Target, a DUF1801 domain-containing protein from Chloroflexota: MKKDATHDPQGVTELIAQLSHPMAQTIEGIRQTILQASPAITEGVKWNSPSFYCQGWFATINTRKTDRLQLVLHHGAKIRPGAELQQLIADPDKLLHWASNDRAMMTIKADDNFAQLRAPLENIIRQWASYQQELAAEQ

Starting binder, a 68-residue minibinder: SVLIAKYDFQFARLEGDKAETRKYLRRYVEALRRAGDPESRRLLRFYERMLRRLERNPAYFYEMPDVQ

Folding the sequences together gives this model.
Amino acid sequence: MKKDATHDPQGVTELIAQLSHPMAQTIEGIRQTILQASPAITEGVKWNSPSFYCQGWFATINTRKTDRLQLVLHHGAKIRPGAELQQLIADPDKLLHWASNDRAMMTIKADDNFAQLRAPLENIIRQWASYQQELAAEQ
Amino acid sequence: SVLIAKYDFQFARLEGDKAETRKYLRRYVEALRRAGDPESRRLLRFYERMLRRLERNPAYFYEMPDVQ
């Protein structure tokens, strides 16, 4: 049976286990927070990293540092110059650092209290996923 | 290593950092050239062309294909 690359939870689980990352519990926490934000979100391995899909790949956990994680919110590797997501996503706790109008990063350090970050992260992801769905419906 | 250089390039691009993307693509090309095995030589042809286009025209950053 052919595997669906956009719905591959076993592949993500195996990748996280293989990483043996010092912050593995936080990676799993981020993963579950993202998946819980909307039933339309699925996961898979993309860019050799835990990645999340909703009408397109939009979130990827950068695990290359051992003392921090960077969750990258995006619209795929190709930059989309017309996007205005920064104006549309509410981020009252200022957790996101925007690189352009269509991508941002949230950094979680090893000594951060991820339990306190979970709810605002879930809210940001819900908004981002809703935008993905709204854009797809308008096409 | 080749793998580390690949990931540095991929994430710089995903994060939208033009300068770092060019820097790490150059490093990835160098790593592929140094490795020299048949797979690395195949990938080298593709990524070396990508690097040349990016260095010639920075706007190519917005046109580069989505690679994994």

The site on the target combined a strand surface (including Ser49, Thr60, Asn62, Gln70, Val72, Arg103 and Met105) with loops carrying Trp47, Asn48, Arg64 and the stretch from His74 to Ile79. Lys46 lay beside Trp47. The binder laid its first helix across this site, while its fourth helix met target Ile79 and its tail reached target Lys46.

All structures and outcomes here were computed rather than measured, so each statement about binding is a prediction from a modelled interface. Each design was made from, and compared with, the best one so far, called the reference. Mutations always refer to the binder.

## Design 1

Phe11Trp with Leu14Ile ranked worse than the starting binder. Phe11 had rested on target Thr60, Asn62 and Arg64. Leu14 had nestled among target Trp47, Thr60, Val72 and His74, its backbone hydrogen-bonded to Arg103. The mutant could not be placed reliably, perhaps because a larger ring or a β-branched side chain fitted this surface poorly.

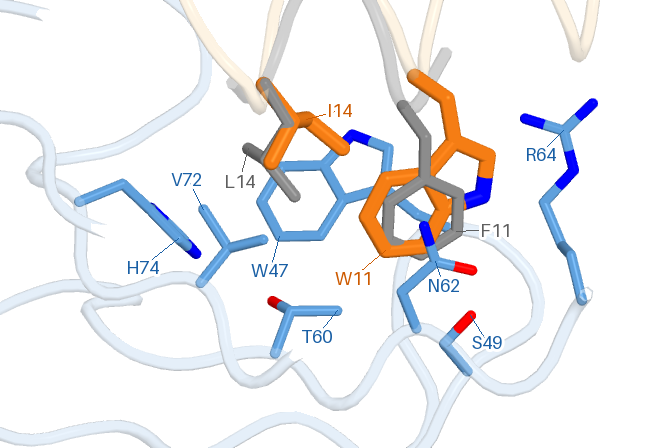
Phe11Trp and Leu14Ile near target Trp47, Thr60, Asn62 and Val72, with old side chains gray, new ones orange and target residues blue. Throughout, dashed lines are the polar contacts of just the one model drawn; the discussion ignores those that don't recur across predictions.

## Design 2

Leu14Tyr alone scored far below the reference, and its position on the target was uncertain. The space that leucine filled between target Trp47, Val72 and His74 probably could not accommodate a long, rigid phenol.

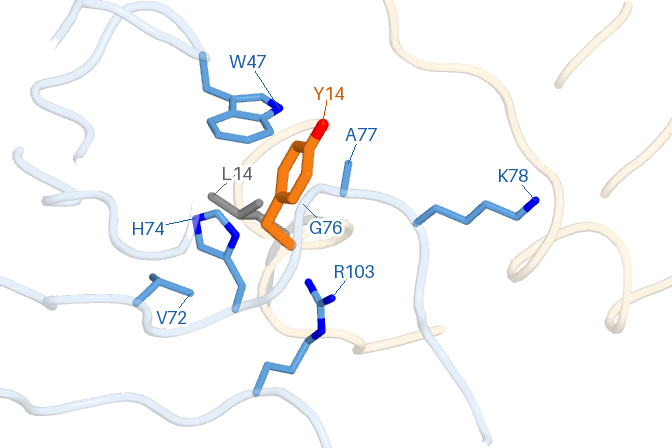
Leu14Tyr, laid onto the earlier pose, near target Trp47, Val72 and His74.

## Design 3

Tyr7Thr was predicted to strengthen binding. Tyrosine had leaned against target Asn48 and hydrogen-bonded to it, whereas threonine only grazed Trp47, Asn48 and Arg64. However, binder Phe11 gained contact with target Ile61 and Val72, suggesting that the smaller side chain let the helix settle onto the strands. This became the reference.

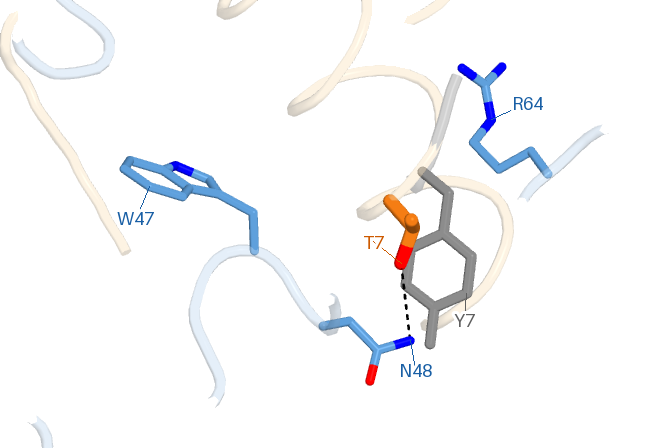
Tyr7Thr beside target Trp47, Asn48 and Arg64.

## Design 4

Asp8Tyr with Tyr24Asp was predicted to be deleterious. Tyr8 still touched target Arg64 but could not replace the aspartate's salt bridge, and position 24 lost its faint contact with the same arginine. Losing the charge pair was the likelier cause, though neither mutation was tested alone.

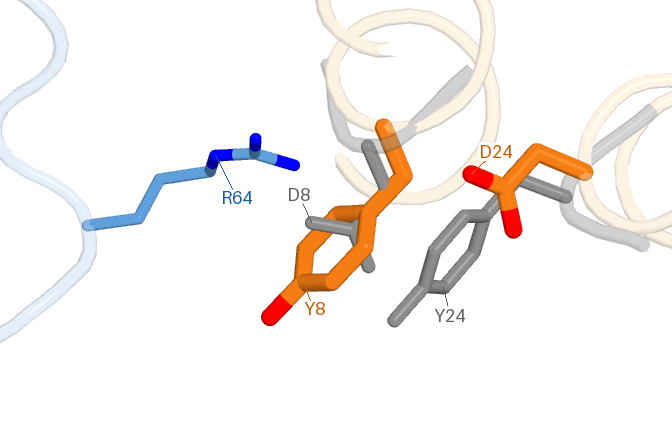
Asp8Tyr and Tyr24Asp with target Arg64.

## Design 5

Glu15Gln with Glu63Trp ranked level with the reference, which stayed in place. Position 15 exchanged a hydrogen bond to target Asn62 for one to Gln70, keeping its contacts with Val72 and Met105. Binder Trp63, like the glutamate, only brushed target Lys78. A negative charge at position 15 appeared dispensable.

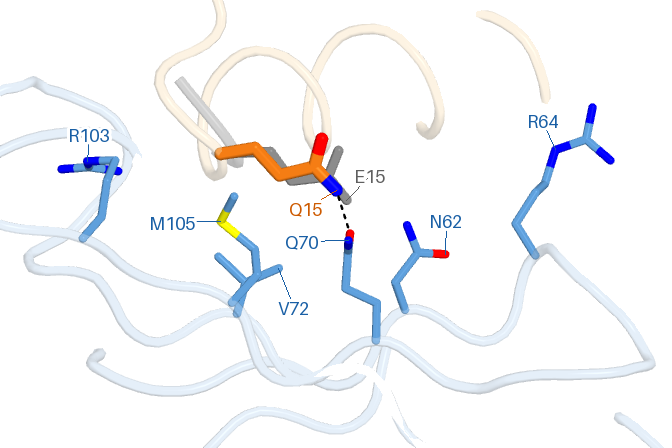
Glu15Gln among target Asn62, Gln70, Val72 and Met105.

## Design 6

Gln10Asn with Gln68Asp scored above the reference. Position 10 stayed against target Trp47. Gln68 had hydrogen-bonded to target Lys46; Asp68 did so through its backbone, and also lay against Trp47 and bonded to that residue's backbone. Binder Leu3 and Asp66 gained contact with target Asn48 and Ala77, respectively. A better-anchored tail may explain the gain, and both mutations were carried forward.

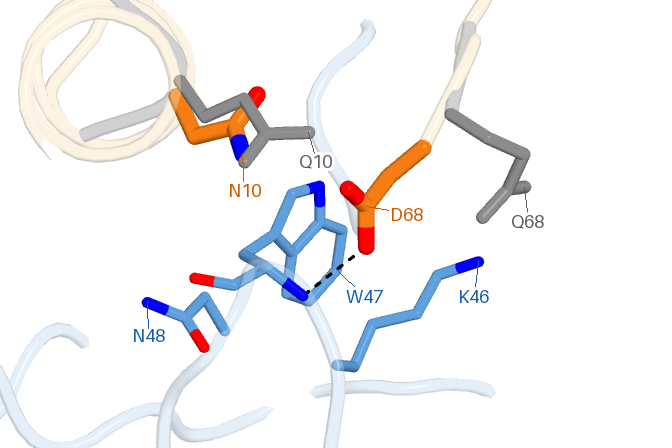
Gln68Asp and Gln10Asn near target Lys46, Trp47 and Asn48.

## Design 7

Phe11Val, Arg13Val, Gly16Trp and Asp66Asn together were predicted to weaken binding greatly. Phe11 had spanned target Ser49, Thr60, Ile61, Asn62 and Val72, but valine reached only Asn62. Positions 13 and 66 loosened from target Ala77, binder Phe61 left target Ile79, and binder Asp68 lost its hydrogen bonds. Trp16 found new contacts with target Ile79, Ala99, Ser100 and Arg103, evidently too little compensation.

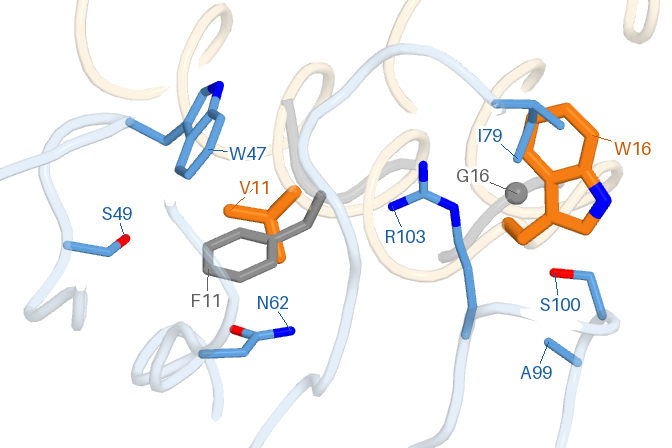
Phe11Val and Gly16Trp with target Asn62, Ile79, Ala99 and Arg103.

## Design 8

The combination of Asn10Glu, Phe11Val, Asp66Glu and Asp68Glu ranked worse. Glu10 stayed on target Trp47, and Glu66 hydrogen-bonded to the backbone of target Ala77. But Val11 again reached only target Asn62, and Glu68 made no lasting contact. Thinner strand coverage and a loosened tail were both plausible causes.

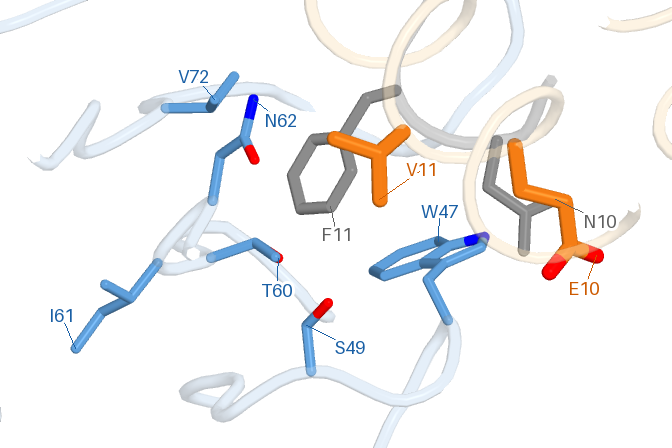
Phe11Val and Asn10Glu near target Trp47, Thr60, Asn62 and Val72.

## Design 9

Arg13Ala, Phe61Met, Met64Phe and Asp68Glu gave a design that scored below the reference. Ala13 largely withdrew from target Ala77, as did binder Asp66, while Phe64 remained peripheral. Met61 kept contact with target Ile79 and added a backbone hydrogen bond. Glu68 formed a salt bridge with target Lys46 but gave up Trp47. With gains and losses so mixed, the contacts offered no clear explanation.

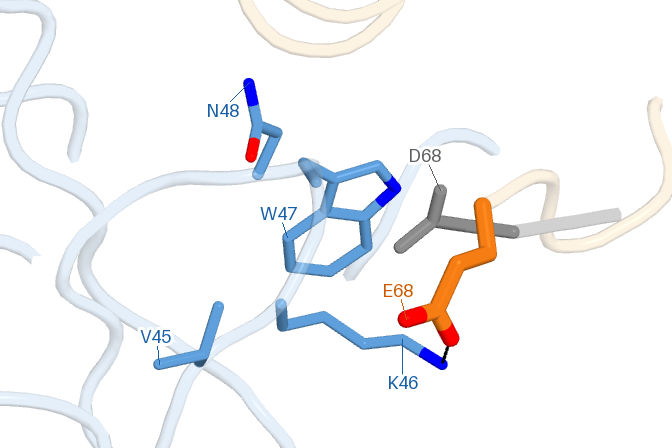
Asp68Glu beside target Lys46, Trp47 and Asn48.

## Design 10

Ile4Asp was predicted to be neutral and was not retained. Isoleucine had scarcely reached target Arg64, whereas aspartate formed a salt bridge with it. Binder Asp8 already paired with that arginine, and an exposed charge pair competes with water, so another may have added little.

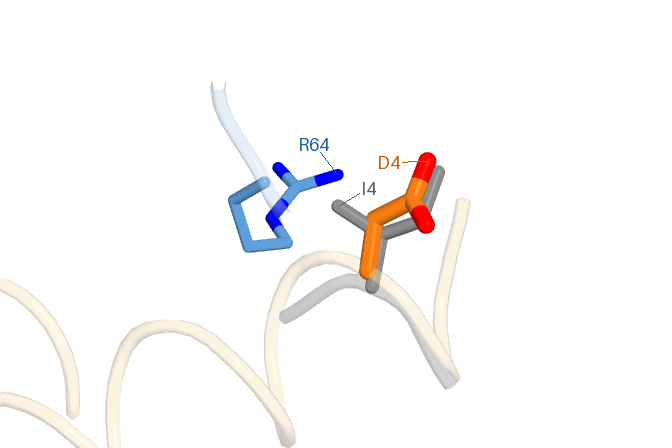
Ile4Asp beside target Arg64.

## Design 11

Asn10Asp, Phe11Ala, Leu14Lys and Glu63Arg together ranked far worse. No dependable bound arrangement emerged, so the new contacts were unknown. Alanine removed the ring that had covered the target's strands, and lysine put a charge where leucine had met target Trp47 and His74. Either could have disrupted the interface.

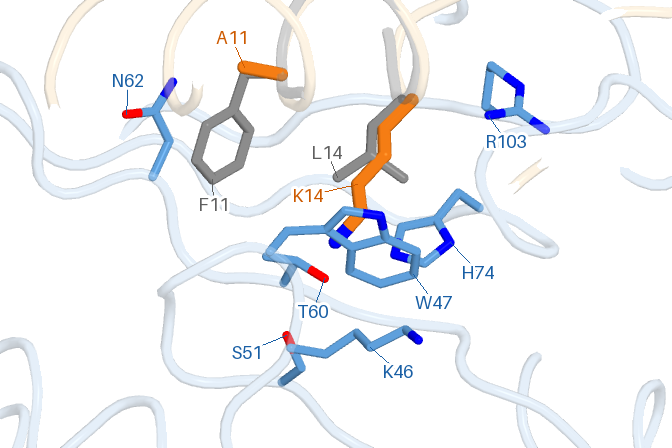
Leu14Lys and Phe11Ala, laid onto the earlier pose, near target Trp47, Thr60, Asn62 and His74.

## Design 12

Phe11Tyr, Arg13Gln, Leu14Arg and Asp66Asn were predicted to be strongly deleterious as a set, and the model could not settle on a placement. Positions 13 and 66 had both touched target Ala77. The likelier problem was the polar groups added at positions 11 and 14, which are costly to bury without partners.

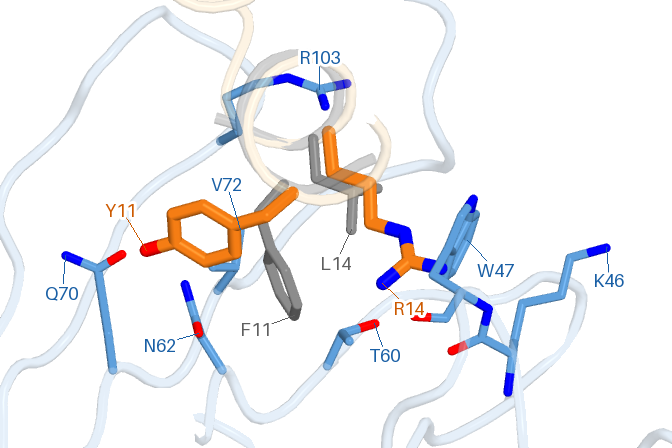
Leu14Arg and Phe11Tyr, laid onto the earlier pose, near target Trp47, Thr60, Val72 and Arg103.

## Design 13

Thr7Tyr with Leu14Gln scored far below the reference, again without a trustworthy complex. In this reference, Thr7 hydrogen-bonded to target Asn48 and touched Arg64. Restoring tyrosine reversed an earlier gain, while glutamine brought a polar amide to leucine's seat beside target Trp47. Both may have contributed.

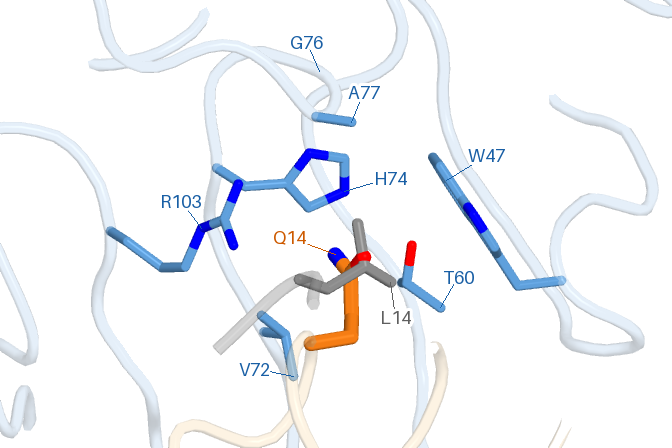
Leu14Gln among target Trp47, Thr60, Val72 and His74.

## Design 14

With Leu3Tyr, Asn10Asp, Leu14Met and Glu63Ala, predicted binding weakened sharply. Yet Tyr3 still met target Asn48, Asp10 still met Trp47, and Ala63 remained marginal. Met14 kept most of leucine's partners, exchanging target Ala77 for Val72. Binder Asp68 lost its hydrogen bond to the target Trp47 backbone, but these modest differences did not explain so large a drop.

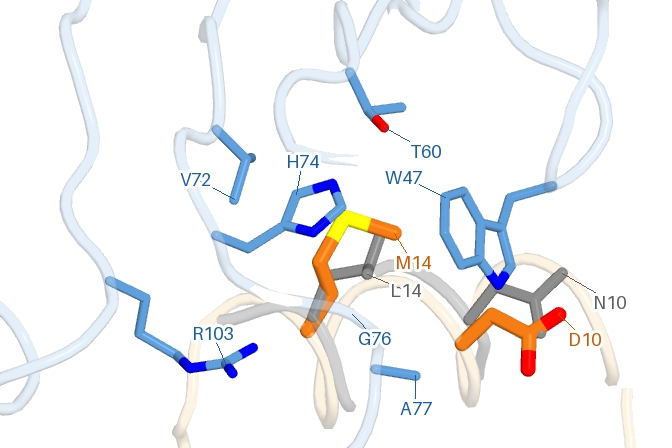
Leu14Met and Asn10Asp near target Trp47, Thr60, Val72 and His74.

## Design 15

Leu3Arg, Arg13Leu, Glu15Asp and Tyr62Phe together ranked worse. Leu13 and Phe62 preserved their contacts with target Ala77 and Ile79, respectively. Arg3 drew away from target Asn48, and Asp15 touched target Met105 but no longer Val72. Aspartate was possibly too short to bridge that hydrophobic pair.

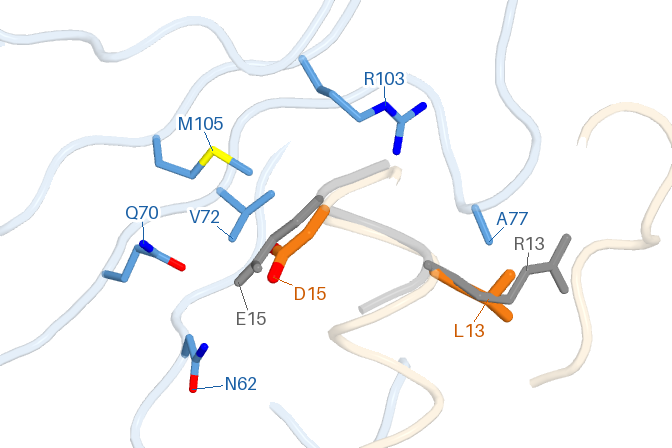
Glu15Asp and Arg13Leu with target Val72, Ala77 and Met105.

## Design 16

Ile4Gln, Asp8Ile, Glu15Met and Phe61Tyr were jointly predicted to weaken binding. The binder adopted a different pose, with Met15 against target Trp47, Thr60, Val72 and His74, where binder Leu14 had been. Tyr61 moved from target Ile79 to Arg64, and neither Gln4 nor Ile8 held a contact. Losing the binder's salt bridge at position 8 may have allowed the shift.

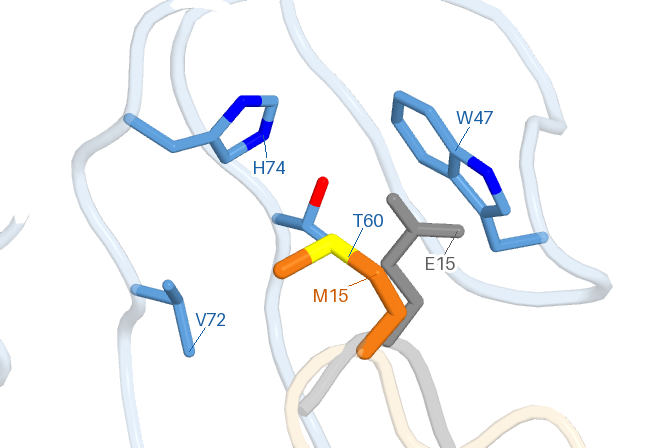
Glu15Met near target Trp47, Thr60, Val72 and His74, with the old binder laid onto the new pose.

## Design 17

Ile4Asp, Phe11Met, Glu15Met and Tyr47Phe together were predicted to be beneficial. Asp4 paired with target Arg64, Met11 covered a smaller patch at target Thr60 and Asn62, and Met15 lay on target Val72 and Met105, which suit a nonpolar chain. Binder position 47 stayed off the interface. Binder Asp66 gained a salt bridge to target Lys46 and a hydrogen bond to Trp47, although binder Asp68 lost its backbone bond to Lys46. No single mutation could be credited, and all four entered the reference.

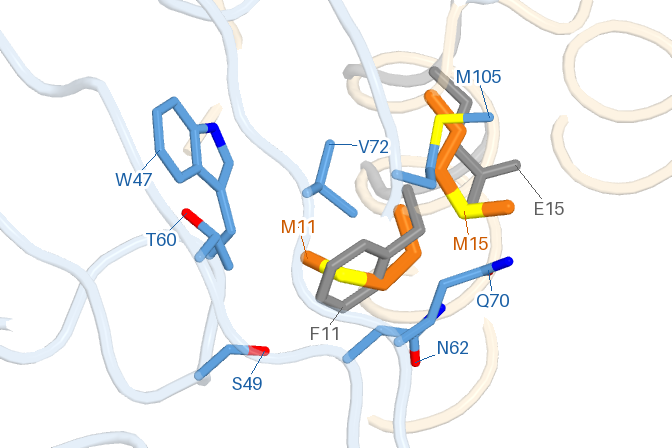
Phe11Met and Glu15Met near target Thr60, Asn62, Val72 and Met105.

## Design 18

Met15Glu with Asp68Gln scored about the same as the reference, which was kept. Glu15 retained target Val72 and Met105 and added hydrogen bonds to Asn62 and Gln70. Gln68 and binder Asp66 both lost their hold on target Lys46 and Trp47. The gain at the helix may have offset the loss at the tail.

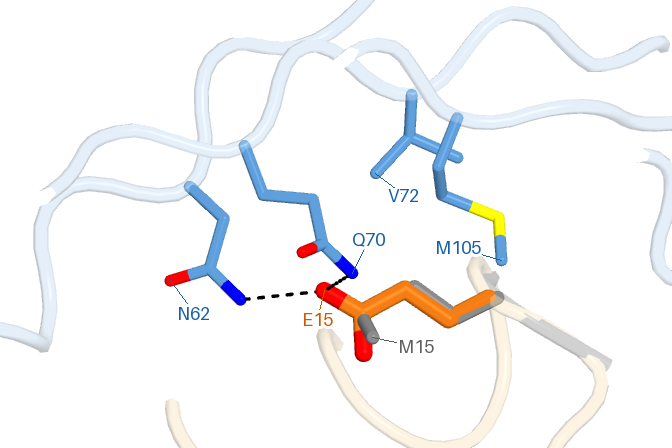
Met15Glu among target Asn62, Gln70, Val72 and Met105.

## Design 19

Met11Phe with Phe61Gly ranked worse. Phe11 recovered its broad contact with the target's strands, but Gly61 no longer reached target Ile79, and binder Asp68 lost its salt bridge to target Lys46. Glycine removes a hydrophobic contact and tends to destabilize helices, making it the more plausible cause.

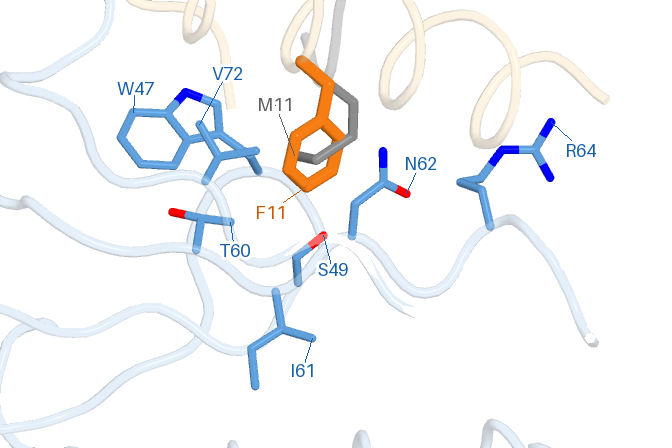
Met11Phe among target Ser49, Thr60, Ile61, Asn62 and Val72.

## The final design

Design 17 was the best overall and ranked far better than the start, with a confidently modelled interface. It carried Ile4Asp, Tyr7Thr, Gln10Asn, Phe11Met, Glu15Met, Tyr47Phe and Gln68Asp.

Final sequence: SVLDAKTDFNMARLMGDKAETRKYLRRYVEALRRAGDPESRRLLRFFERMLRRLERNPAYFYEMPDVD

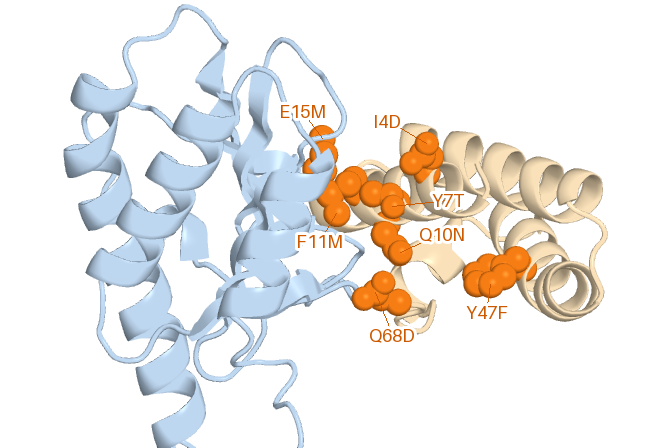
The final complex, with the target pale blue, the binder pale orange and side chains that differ from the start as orange spheres.

## What this target wants

The predictions favored a first helix centered on binder Leu14, seated against target Trp47, Thr60 and His74. Every design that replaced it ranked worse, although only tyrosine was tested alone. Binder position 11 suited phenylalanine or methionine over target Thr60 and Asn62. Position 15 needed enough reach for target Val72 and Met105, which glutamate, glutamine and methionine all supplied.

Around this center, the predictions favored threonine over tyrosine at binder position 7, and Asp8 paired with target Arg64; Asp4 alone added no clear benefit. The best design also kept binder Phe61 and Tyr62 against target Ile79, and Asp66 and Asp68 against target Lys46 and Trp47, though the tail's contribution was never isolated.

The changes to avoid, judging mostly from combined mutations, were bulky or polar replacements for binder Leu14, small residues or larger rings at position 11, loss of the acid at position 8, and glycine at position 61.